Scientist: The target is a nuclear transport factor 2 family protein from Pseudomonadota, possibly just one domain of it, and the binder is a nanobody.

Target sequence: MNEAEIRAFAVDWYRKLDLHVDVAQLFPMLVSSGLEFALPEGALTTREAFAAWYAGGSVDSRAFPGVINIFFDEVHTVTHVDVSGPAERRLVNVVVNWQARRWYPPAPHSQWIGFDAFQRWEMVGDATTGGPVIARYVVDELRPMPGSPPL

Starting nanobody: EVQLVESGGGLVQAGDSLRLSCTASGRDLSYLTVAWFRQAPGKEREFVSVIRQFYGYTDYADSVRGRFSISADSAKNTVYLQMNSLKPEDTAVYYCAVIRLSDAAFYTPPQYYTHWGQGTQVTVSS

Predicted structure:
């Protein structure tokens, strides 16, 4: 997979995240086994864990609602992509500006947040299609924009 | 590895206020689920309040809603529980506990919390 394919993949990934697409549309962009998301809030190592983080878990009066039900009007802008490493496992540095409105009921108001996210991905070819998929996704830093609430 | 230290407990009279602190080392509380639990003598440990700073989320047990307030100071890596209008039934050992946001965010009974402080005694006399 070449650098142009990886840049197109990154733009498409964030476009889908911004649209809050059904999680089934994200699964083809993820490796089928051995997945690792190292997020600041913790590691996600299965598609099921990713789906629960994304859209919410099973019914319980205290269940986490999923990030698509907390962060609204999301915009991710890819500002940097740098590709290295061997063809079979590409190392990708990604910088993305992330802005959203955060609202978790019963909060009386939504709140704008804005961050520059500094990330490292590892990308492999899908076993079936040969197209690029994410195997490892590491968020190294969320740097608040001026005026964003701190974390 | 995270370590949690509670402080601020004491003996007070009904109607008084106290502020408990939970200070962490080893991990940033901003990216954890942080909860207060309490345990009265002879009773099960019960949920009091929770904060998930990254999500801007707080919640409270019905028995304390409107009287207690949870907040955070990320610069000090500390979560606070402000307890107002204290009642004798609030007498308990108060514990702070944490779990990763990615793990506990969906189901957070006490047995799923991975690290606990030593507890701080709050005694409210009538």
């Amino acid at each position: 997979m070449n650098e142009a394919e990886i840049r197109a993949f990154a733009v498409d990934w964030y476009r889908k995240l911004d649209l809050h697409v059904d999680v089934a549309q994200l699964f083809p962009m993820l490796v089928s086994s051995g997945l690792e998301f190292a997020l600041p809030e913790g590691a996600l190592t299965t598609r099921e864990a990713f789906a629960a983080w994304y859209a919410g878990g099973s019914v319980d009066s205290r269940a986490f609602p999923g990030v698509i039900n907390i962060f609204f009007d999301e915009v991710h802008t890819v500002t940097h992509v740098d590709v290295s490493g061997p063809a079979e496992r590409r190392l990708v540095n990604v910088v993305v500006n992330w802005q959203a409105r955060r609202w978790y009921p019963p909060a009386p108001h939504s709140q704008w947040i804005g961050f520059d996210a500094f990330q490292r991905w590892e990308m492999v070819g899908d076993a079936t299609t040969g197209g690029p998929v994410i195997a490892r996704y590491v968020v190294d830093e969320l740097r608040p924009m001026p005026g964003s609430p701190p974390l | 590895e995270v370590q949690l230290v509670e402080s601020g407990g004491g003996l007070v009279q009904a109607g008084d206020s106290l502020r408990l602190s939970c200070t962490a080392s080893g991990r940033d509380l901003s990216y954890l689920t942080v909860a207060w639990f309490r345990q009265a003598p002879g009773k099960e440990r019960e949920f009091v309040s929770v904060i998930r700073q990254f999500y801007g989320y707080t919640d409270y047990a019905d028995s304390v809603r409107g009287r207690f307030s949870i907040s955070a100071d990320s610069a000090k890596n500390t979560v606070y529980l402000q307890m107002n209008s204290l009642k004798p039934e609030d007498t308990a050992v108060y514990y702070c506990a944490v779990i990763r946001l990615s793990d506990a965010a969906f189901y957070t009974p006490p047995q799923y919390y991975t690290h606990w402080g030593q507890g701080t005694q709050v005694t409210v006399s009538s």

What is the site like?

Colleague: The target offers hydrophobic side chains on strands (F64, W98, L142), a helix (V67, I70) and loops (P40, F71, Y104, P106, L151), alongside the charged E41, R62 and R102. Numbering runs sequentially along each chain, without an antibody scheme. All structures and binding effects here are computed, not measured. Each variant is compared with the parent, the best design so far.

Scientist: What happens with F54->W and Y55->F in the binder's CDR2?

Colleague: The variant ranks lower. In the parent, F54 sits against the target's E41, W98, L142 and L151, while Y55 meets F64, V67, I70 and F71. The variant cannot be placed reliably. Tryptophan's bulk or the missing hydroxyl could be responsible.

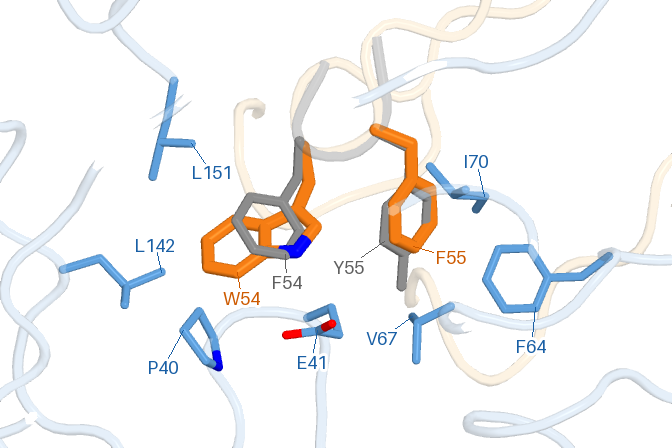
Binder changes F54->W and Y55->F near the target's E41, F64, I70 and L142, with old side chains gray, new ones orange and target residues blue. In every panel, a dashed line is a polar contact in that particular model; the description keeps to bonds found in a majority of the models.

Scientist: How about Y55->V with F106->Q in CDR3?

Colleague: That pair is expected to hurt. Both original rings lean on the target's F64, and the variant's binding position is uncertain. A short valine and a polar glutamine probably cover that hydrophobic patch less well.

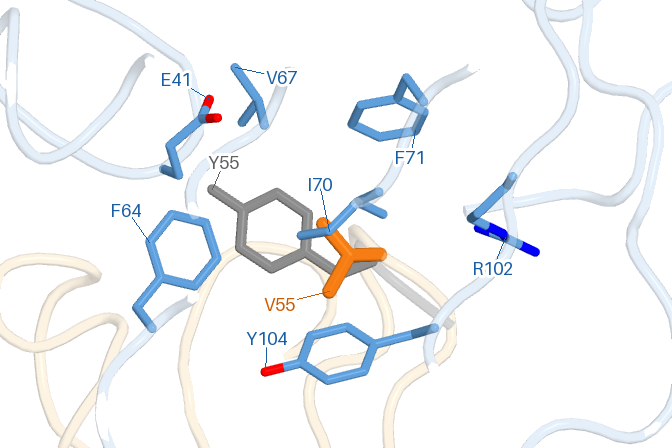
Y55->V beside the target's F64, V67, I70 and F71.

Scientist: And F54->L with S102->T?

Colleague: It underperforms in silico. The binder's S102, in CDR3, hydrogen-bonds to the backbone of the target's E41 and touches G42. Threonine's extra methyl might crowd that spot, or leucine might fill F54's place poorly. No dependable structure emerges to distinguish them.

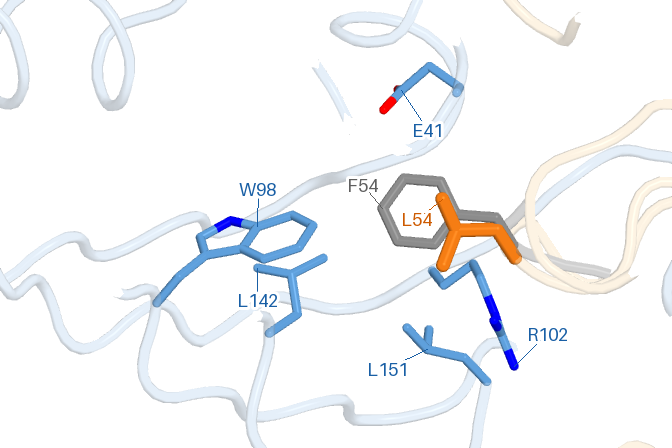
F54->L near the target's E41, W98, L142 and L151.

Scientist: What does F106->Y do alone?

Colleague: It is expected to help, and this variant becomes the parent. The phenylalanine lay against the target's F64. The tyrosine instead contacts the target's R62 and Y104 and makes a backbone-to-backbone hydrogen bond with R62. The added hydroxyl isn't part of that bond, so it may work by favoring a different loop placement.

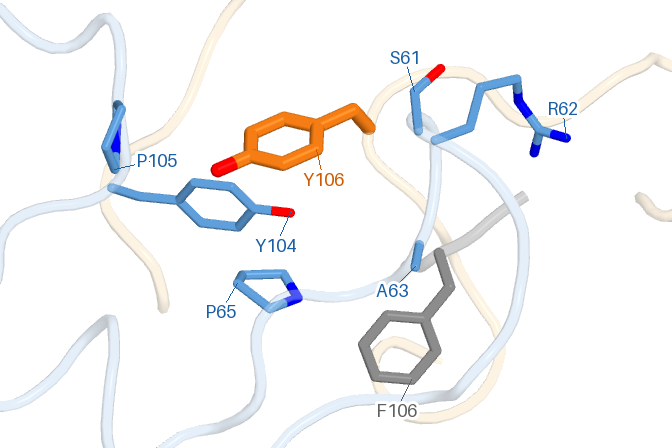
F106->Y near the target's R62, A63 and Y104.

Scientist: What about Y57->L in CDR2 with Y107->Q in CDR3?

Colleague: That ranks far lower. The binder's Y57 rests on the target's Y104 and P106, while its Y107 only grazes R62. The variant has no trustworthy placement. Either ring could matter, and even one with little target contact may support its own loop.

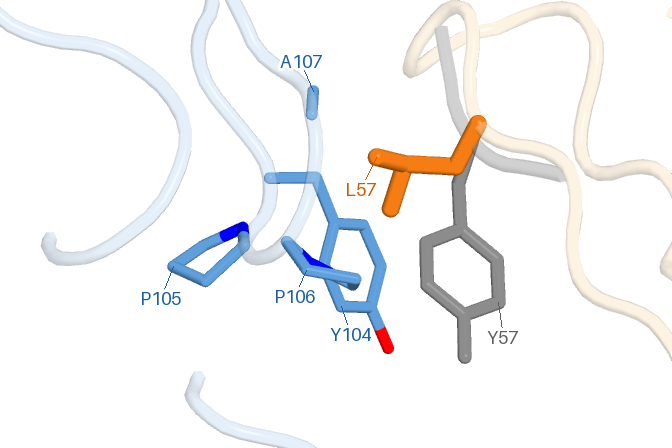
Y57->L beside the target's Y104, P105 and P106.

Scientist: Suppose we take Y31->R in CDR1 and Y57->H.

Colleague: The variant underperforms in silico, with its position unresolved. The binder's Y31 lies against the target's P40, L142 and L151, a nonpolar setting that probably suits arginine poorly. Histidine also offers the target's Y104 and P106 a smaller, more polar ring, so the cause is ambiguous.

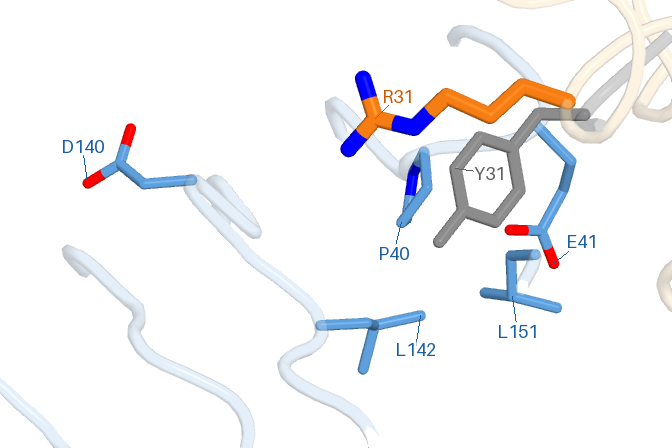
Y31->R near the target's P40, L142 and L151.

Scientist: And Y31->F together with T108->D in CDR3?

Colleague: This ranks far higher, and both changes carry forward. F31 keeps the tyrosine's contacts with the target's P40, L142 and L151 and adds E41. The binder's T108 had no lasting contact, whereas D108 forms a salt bridge with the target's R62. A more hydrophobic ring and a complementary charge are both plausible gains, but their shares can't be separated.

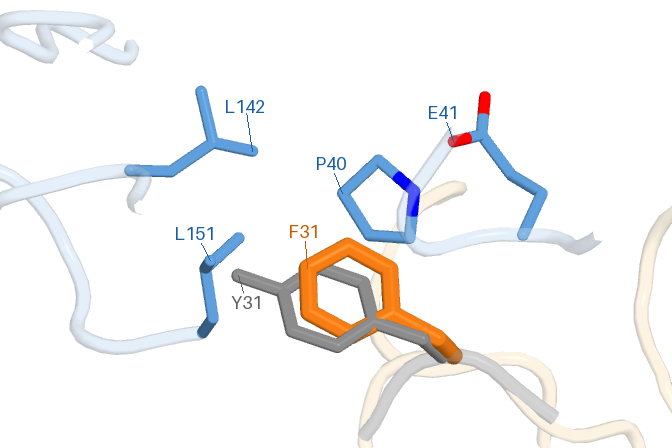
Y31->F near the target's P40, E41, L142 and L151.

Scientist: What does Y55->V do by itself on this parent?

Colleague: It is expected to hurt badly. The binder's Y55 now spans the target's F64, I70, F71 and Y104, and with valine the complex is no longer modelled reliably. This isolates position 55, and suggests that hydrophobicity is insufficient without the ring's reach.

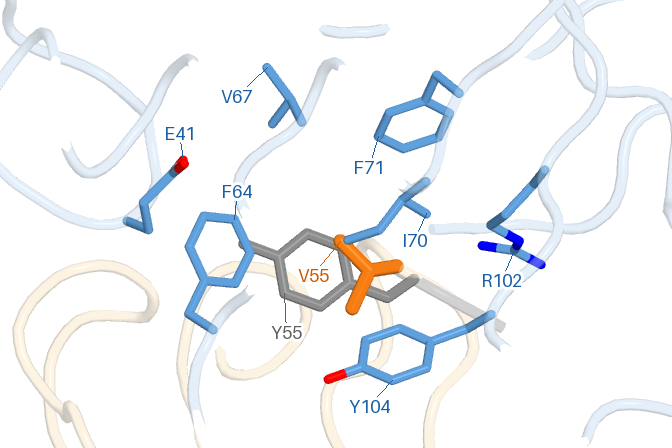
Y55->V among the target's F64, I70, F71 and Y104.

Scientist: Could you take me through S102->K?

Colleague: It ranks much lower. Serine's hydrogen bonds to the backbone of the target's E41 disappear, and lysine lies against A43 instead. Elsewhere, the binder's F47 gains contact with the target's R62, and its A105 makes a backbone hydrogen bond with F64. But CDR1 loosens, as S30 loses a hydrogen bond to the target's L151 and F31 leaves L142. The long side chain seems to shift the binder, despite an acidic neighbor that might have attracted it.

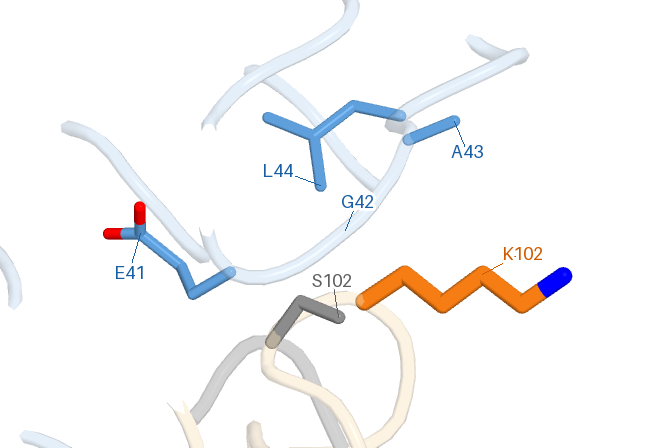
S102->K beside the target's E41, G42 and A43.

Scientist: What about F31->Y with F54->S?

Colleague: The pair underperforms heavily in silico and yields no credible placement. The binder's F54 touches the target's E41, F71, W98, L142 and L151, a surface serine could hardly cover. I suspect that loss, since earlier parents accommodate Y31, though restoring its hydroxyl beside the target's leucines may cost something too.

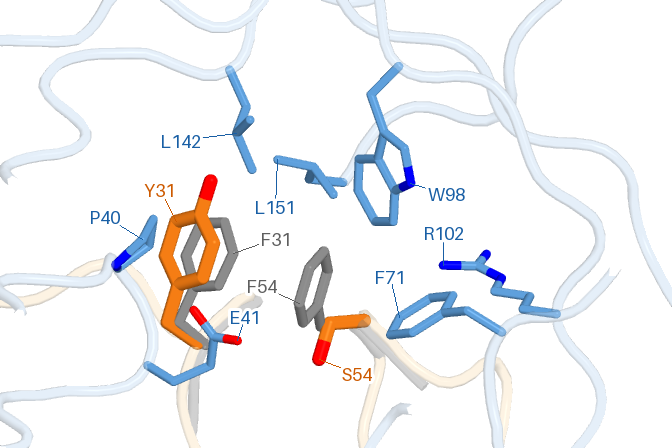
F31->Y and F54->S near the target's P40, W98, L142 and L151.

Scientist: And F54->P with R100->K in CDR3?

Colleague: Those are expected to hurt greatly. Besides its ring contacts, the binder's F54 hydrogen-bonds through its backbone to the target's R102. Proline removes the aromatic ring and constrains that backbone. The binder's R100 only brushes the target's E41, G42 and A43, so lysine looks the milder change, but the variant's structure is too uncertain to check.

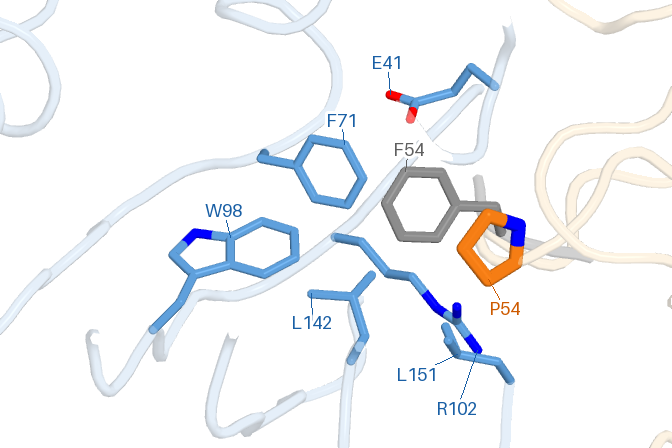
F54->P near the target's F71, W98, R102 and L142.

Scientist: How does F31->R fare with D103->S in CDR3?

Colleague: It ranks far lower, without a settled binding position. Arginine again brings a charge to the target's P40, L142 and L151, and nearby E41 apparently doesn't compensate. The binder's D103 has no persistent target contact in the parent, but could help shape its loop.

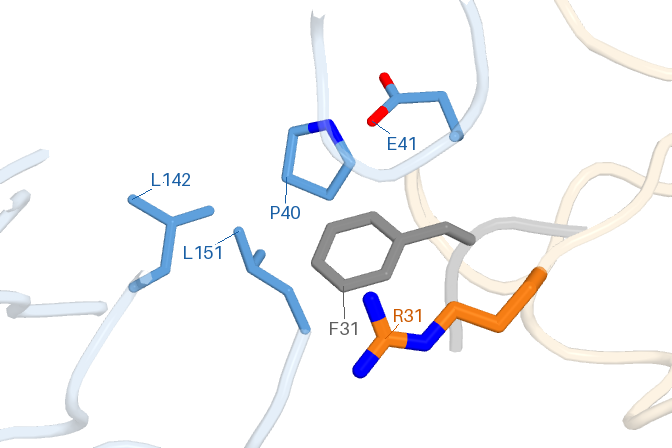
F31->R beside the target's P40, E41, L142 and L151.

Scientist: What about F54->R alone?

Colleague: A large drop in the ranking follows, and the placement becomes unreliable. Arginine would put a flexible, charged chain where a flat ring met the target's F71, W98, L142 and L151, close to the positive R102. With no accompanying change, this is the clearest evidence for keeping phenylalanine there.

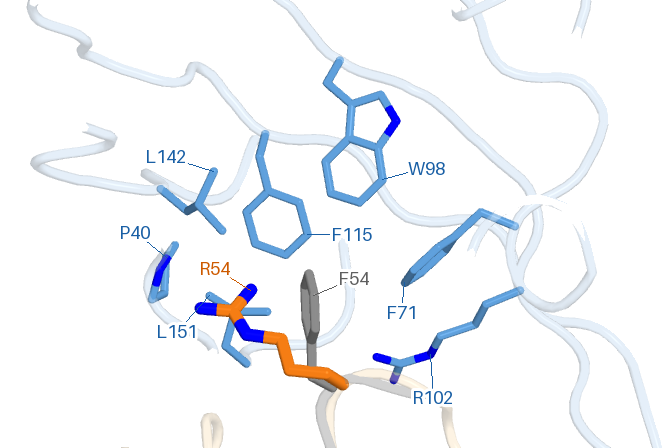
F54->R among the target's F71, W98, R102 and L151.

Scientist: And Y55->I with Y57->L?

Colleague: Together they underperform severely in silico, leaving the binding position in doubt. Both CDR2 tyrosines touch the target's Y104, with Y55 also reaching F64, I70 and F71, and Y57 reaching P106. Isoleucine is branched much like valine, so position 55 could explain the drop. Leucine's own effect stays unknown.

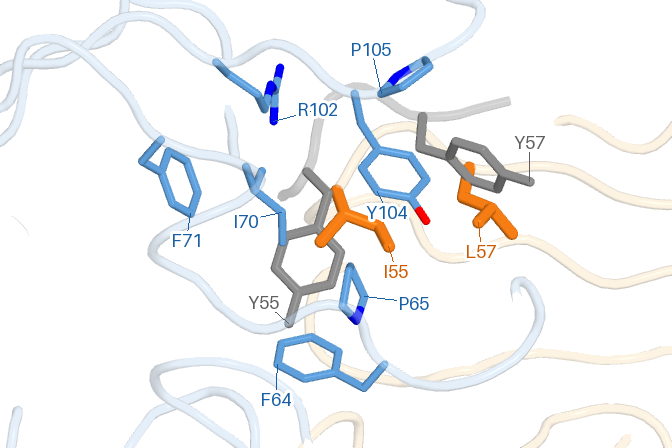
Y55->I and Y57->L near the target's F64, I70, F71 and Y104.

Scientist: What does G56->A do, between those tyrosines?

Colleague: It ranks about level, so the parent stays. Glycine makes only glancing contact with the target's R102 and A107, and alanine makes none consistently. The methyl seems to be tolerated without adding anything.

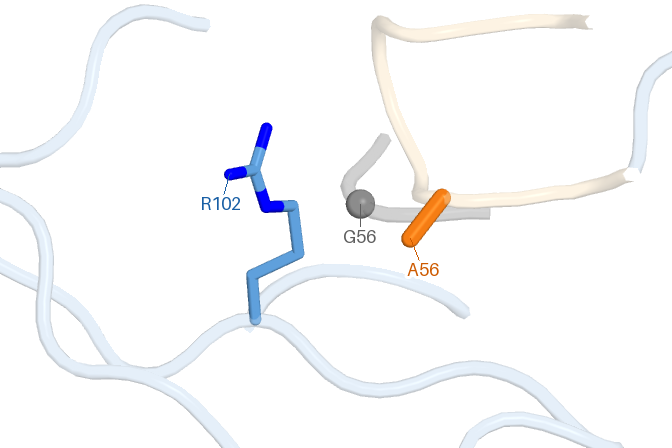
G56->A near the target's R102.

Scientist: How about Y55->E and S102->D?

Colleague: They are expected to hurt substantially, and no convincing complex results. Glutamate would bring a charge to the target's hydrophobic F64, I70 and F71. Aspartate would replace the serine that bonds to the backbone of the target's E41, and might repel its acidic side chain. Either could be enough.

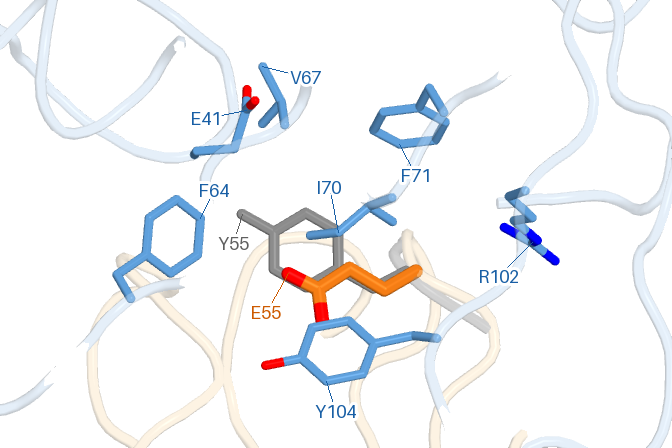
Y55->E near the target's F64, I70, F71 and Y104.

Scientist: And A104->W in CDR3?

Colleague: That one ranks lower. The alanine just skims the target's F64, and tryptophan finds no stable contact despite its size. The contacts don't really explain the drop.

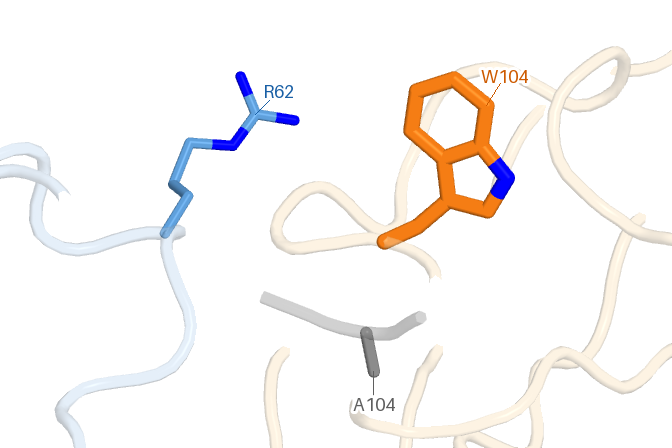
A104->W near the target's R62.

Scientist: What happens with R52->K and Y57->L in CDR2?

Colleague: The variant outperforms the parent in silico, and both changes are kept. The binder's R52 had no regular contact, while K52 lightly touches the target's Y104. L57 holds on to Y104 but gives up P106, which the binder's Y106 now reaches. F31 loses its contact with the target's E41. The gain may reflect repacking around the target's loop, though neither change is isolated. It also shows that Y57->L can be accommodated, despite appearing in two lower-ranked pairs.

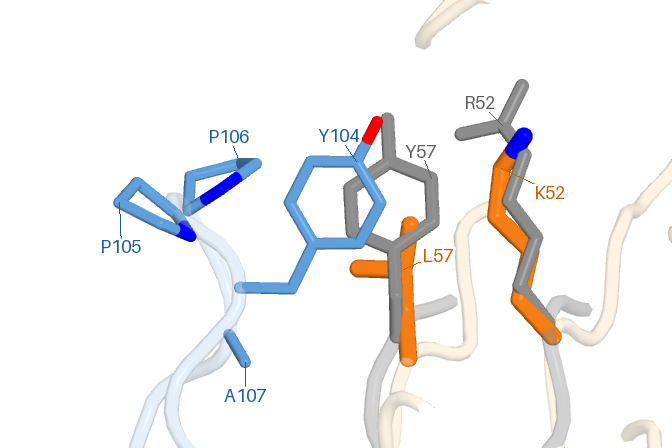
R52->K and Y57->L beside the target's Y104, P105 and P106.

Scientist: Which design is best overall?

Colleague: That one, which carries Y31->F, R52->K, Y57->L, F106->Y and T108->D. It ranks far higher than the start, and its predicted interface is confident.

Final nanobody: EVQLVESGGGLVQAGDSLRLSCTASGRDLSFLTVAWFRQAPGKEREFVSVIKQFYGLTDYADSVRGRFSISADSAKNTVYLQMNSLKPEDTAVYYCAVIRLSDAAYYDPPQYYTHWGQGTQVTVSS

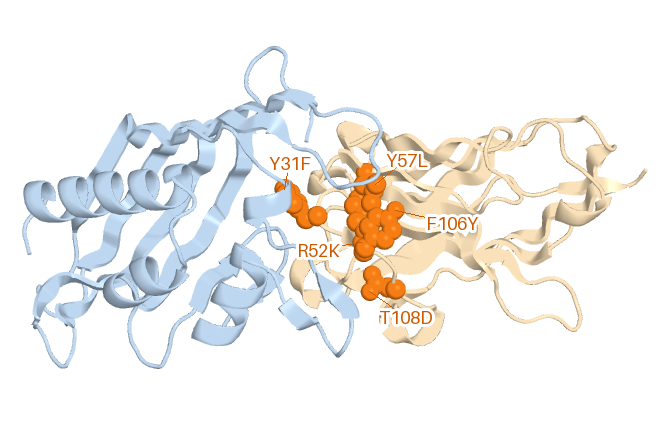
The final complex, with the target pale blue, the binder pale orange and side chains that differ from the start as orange spheres.

Scientist: So what does this target want from a binder?

Colleague: The predictions favor aromatic rings on its hydrophobic surface: binder F31 against P40, L142 and L151, F54 against E41, F71, W98, L142 and L151, and Y55 against F64, I70, F71 and Y104. The target's Y104 and P106 suit the binder's Y106, and leucine can serve at position 57, at least alongside K52.

On the polar side, they favor a small serine at binder position 102, bonding to the backbone of the target's E41, and backbone hydrogen bonds from Q53 and F54 to the target's R102. They also favor an acidic partner for the target's R62, supplied by D108, with the binder's D103, A105 and Y112 contacting that arginine too.

The clearest things to avoid in the binder are arginine at 54, valine at 55, lysine at 102 and tryptophan at 104, each expected to hurt on its own. Arginine at 31, other replacements at 54 and 55, and threonine or aspartate at 102 also look unfavorable, though that evidence comes only from paired changes.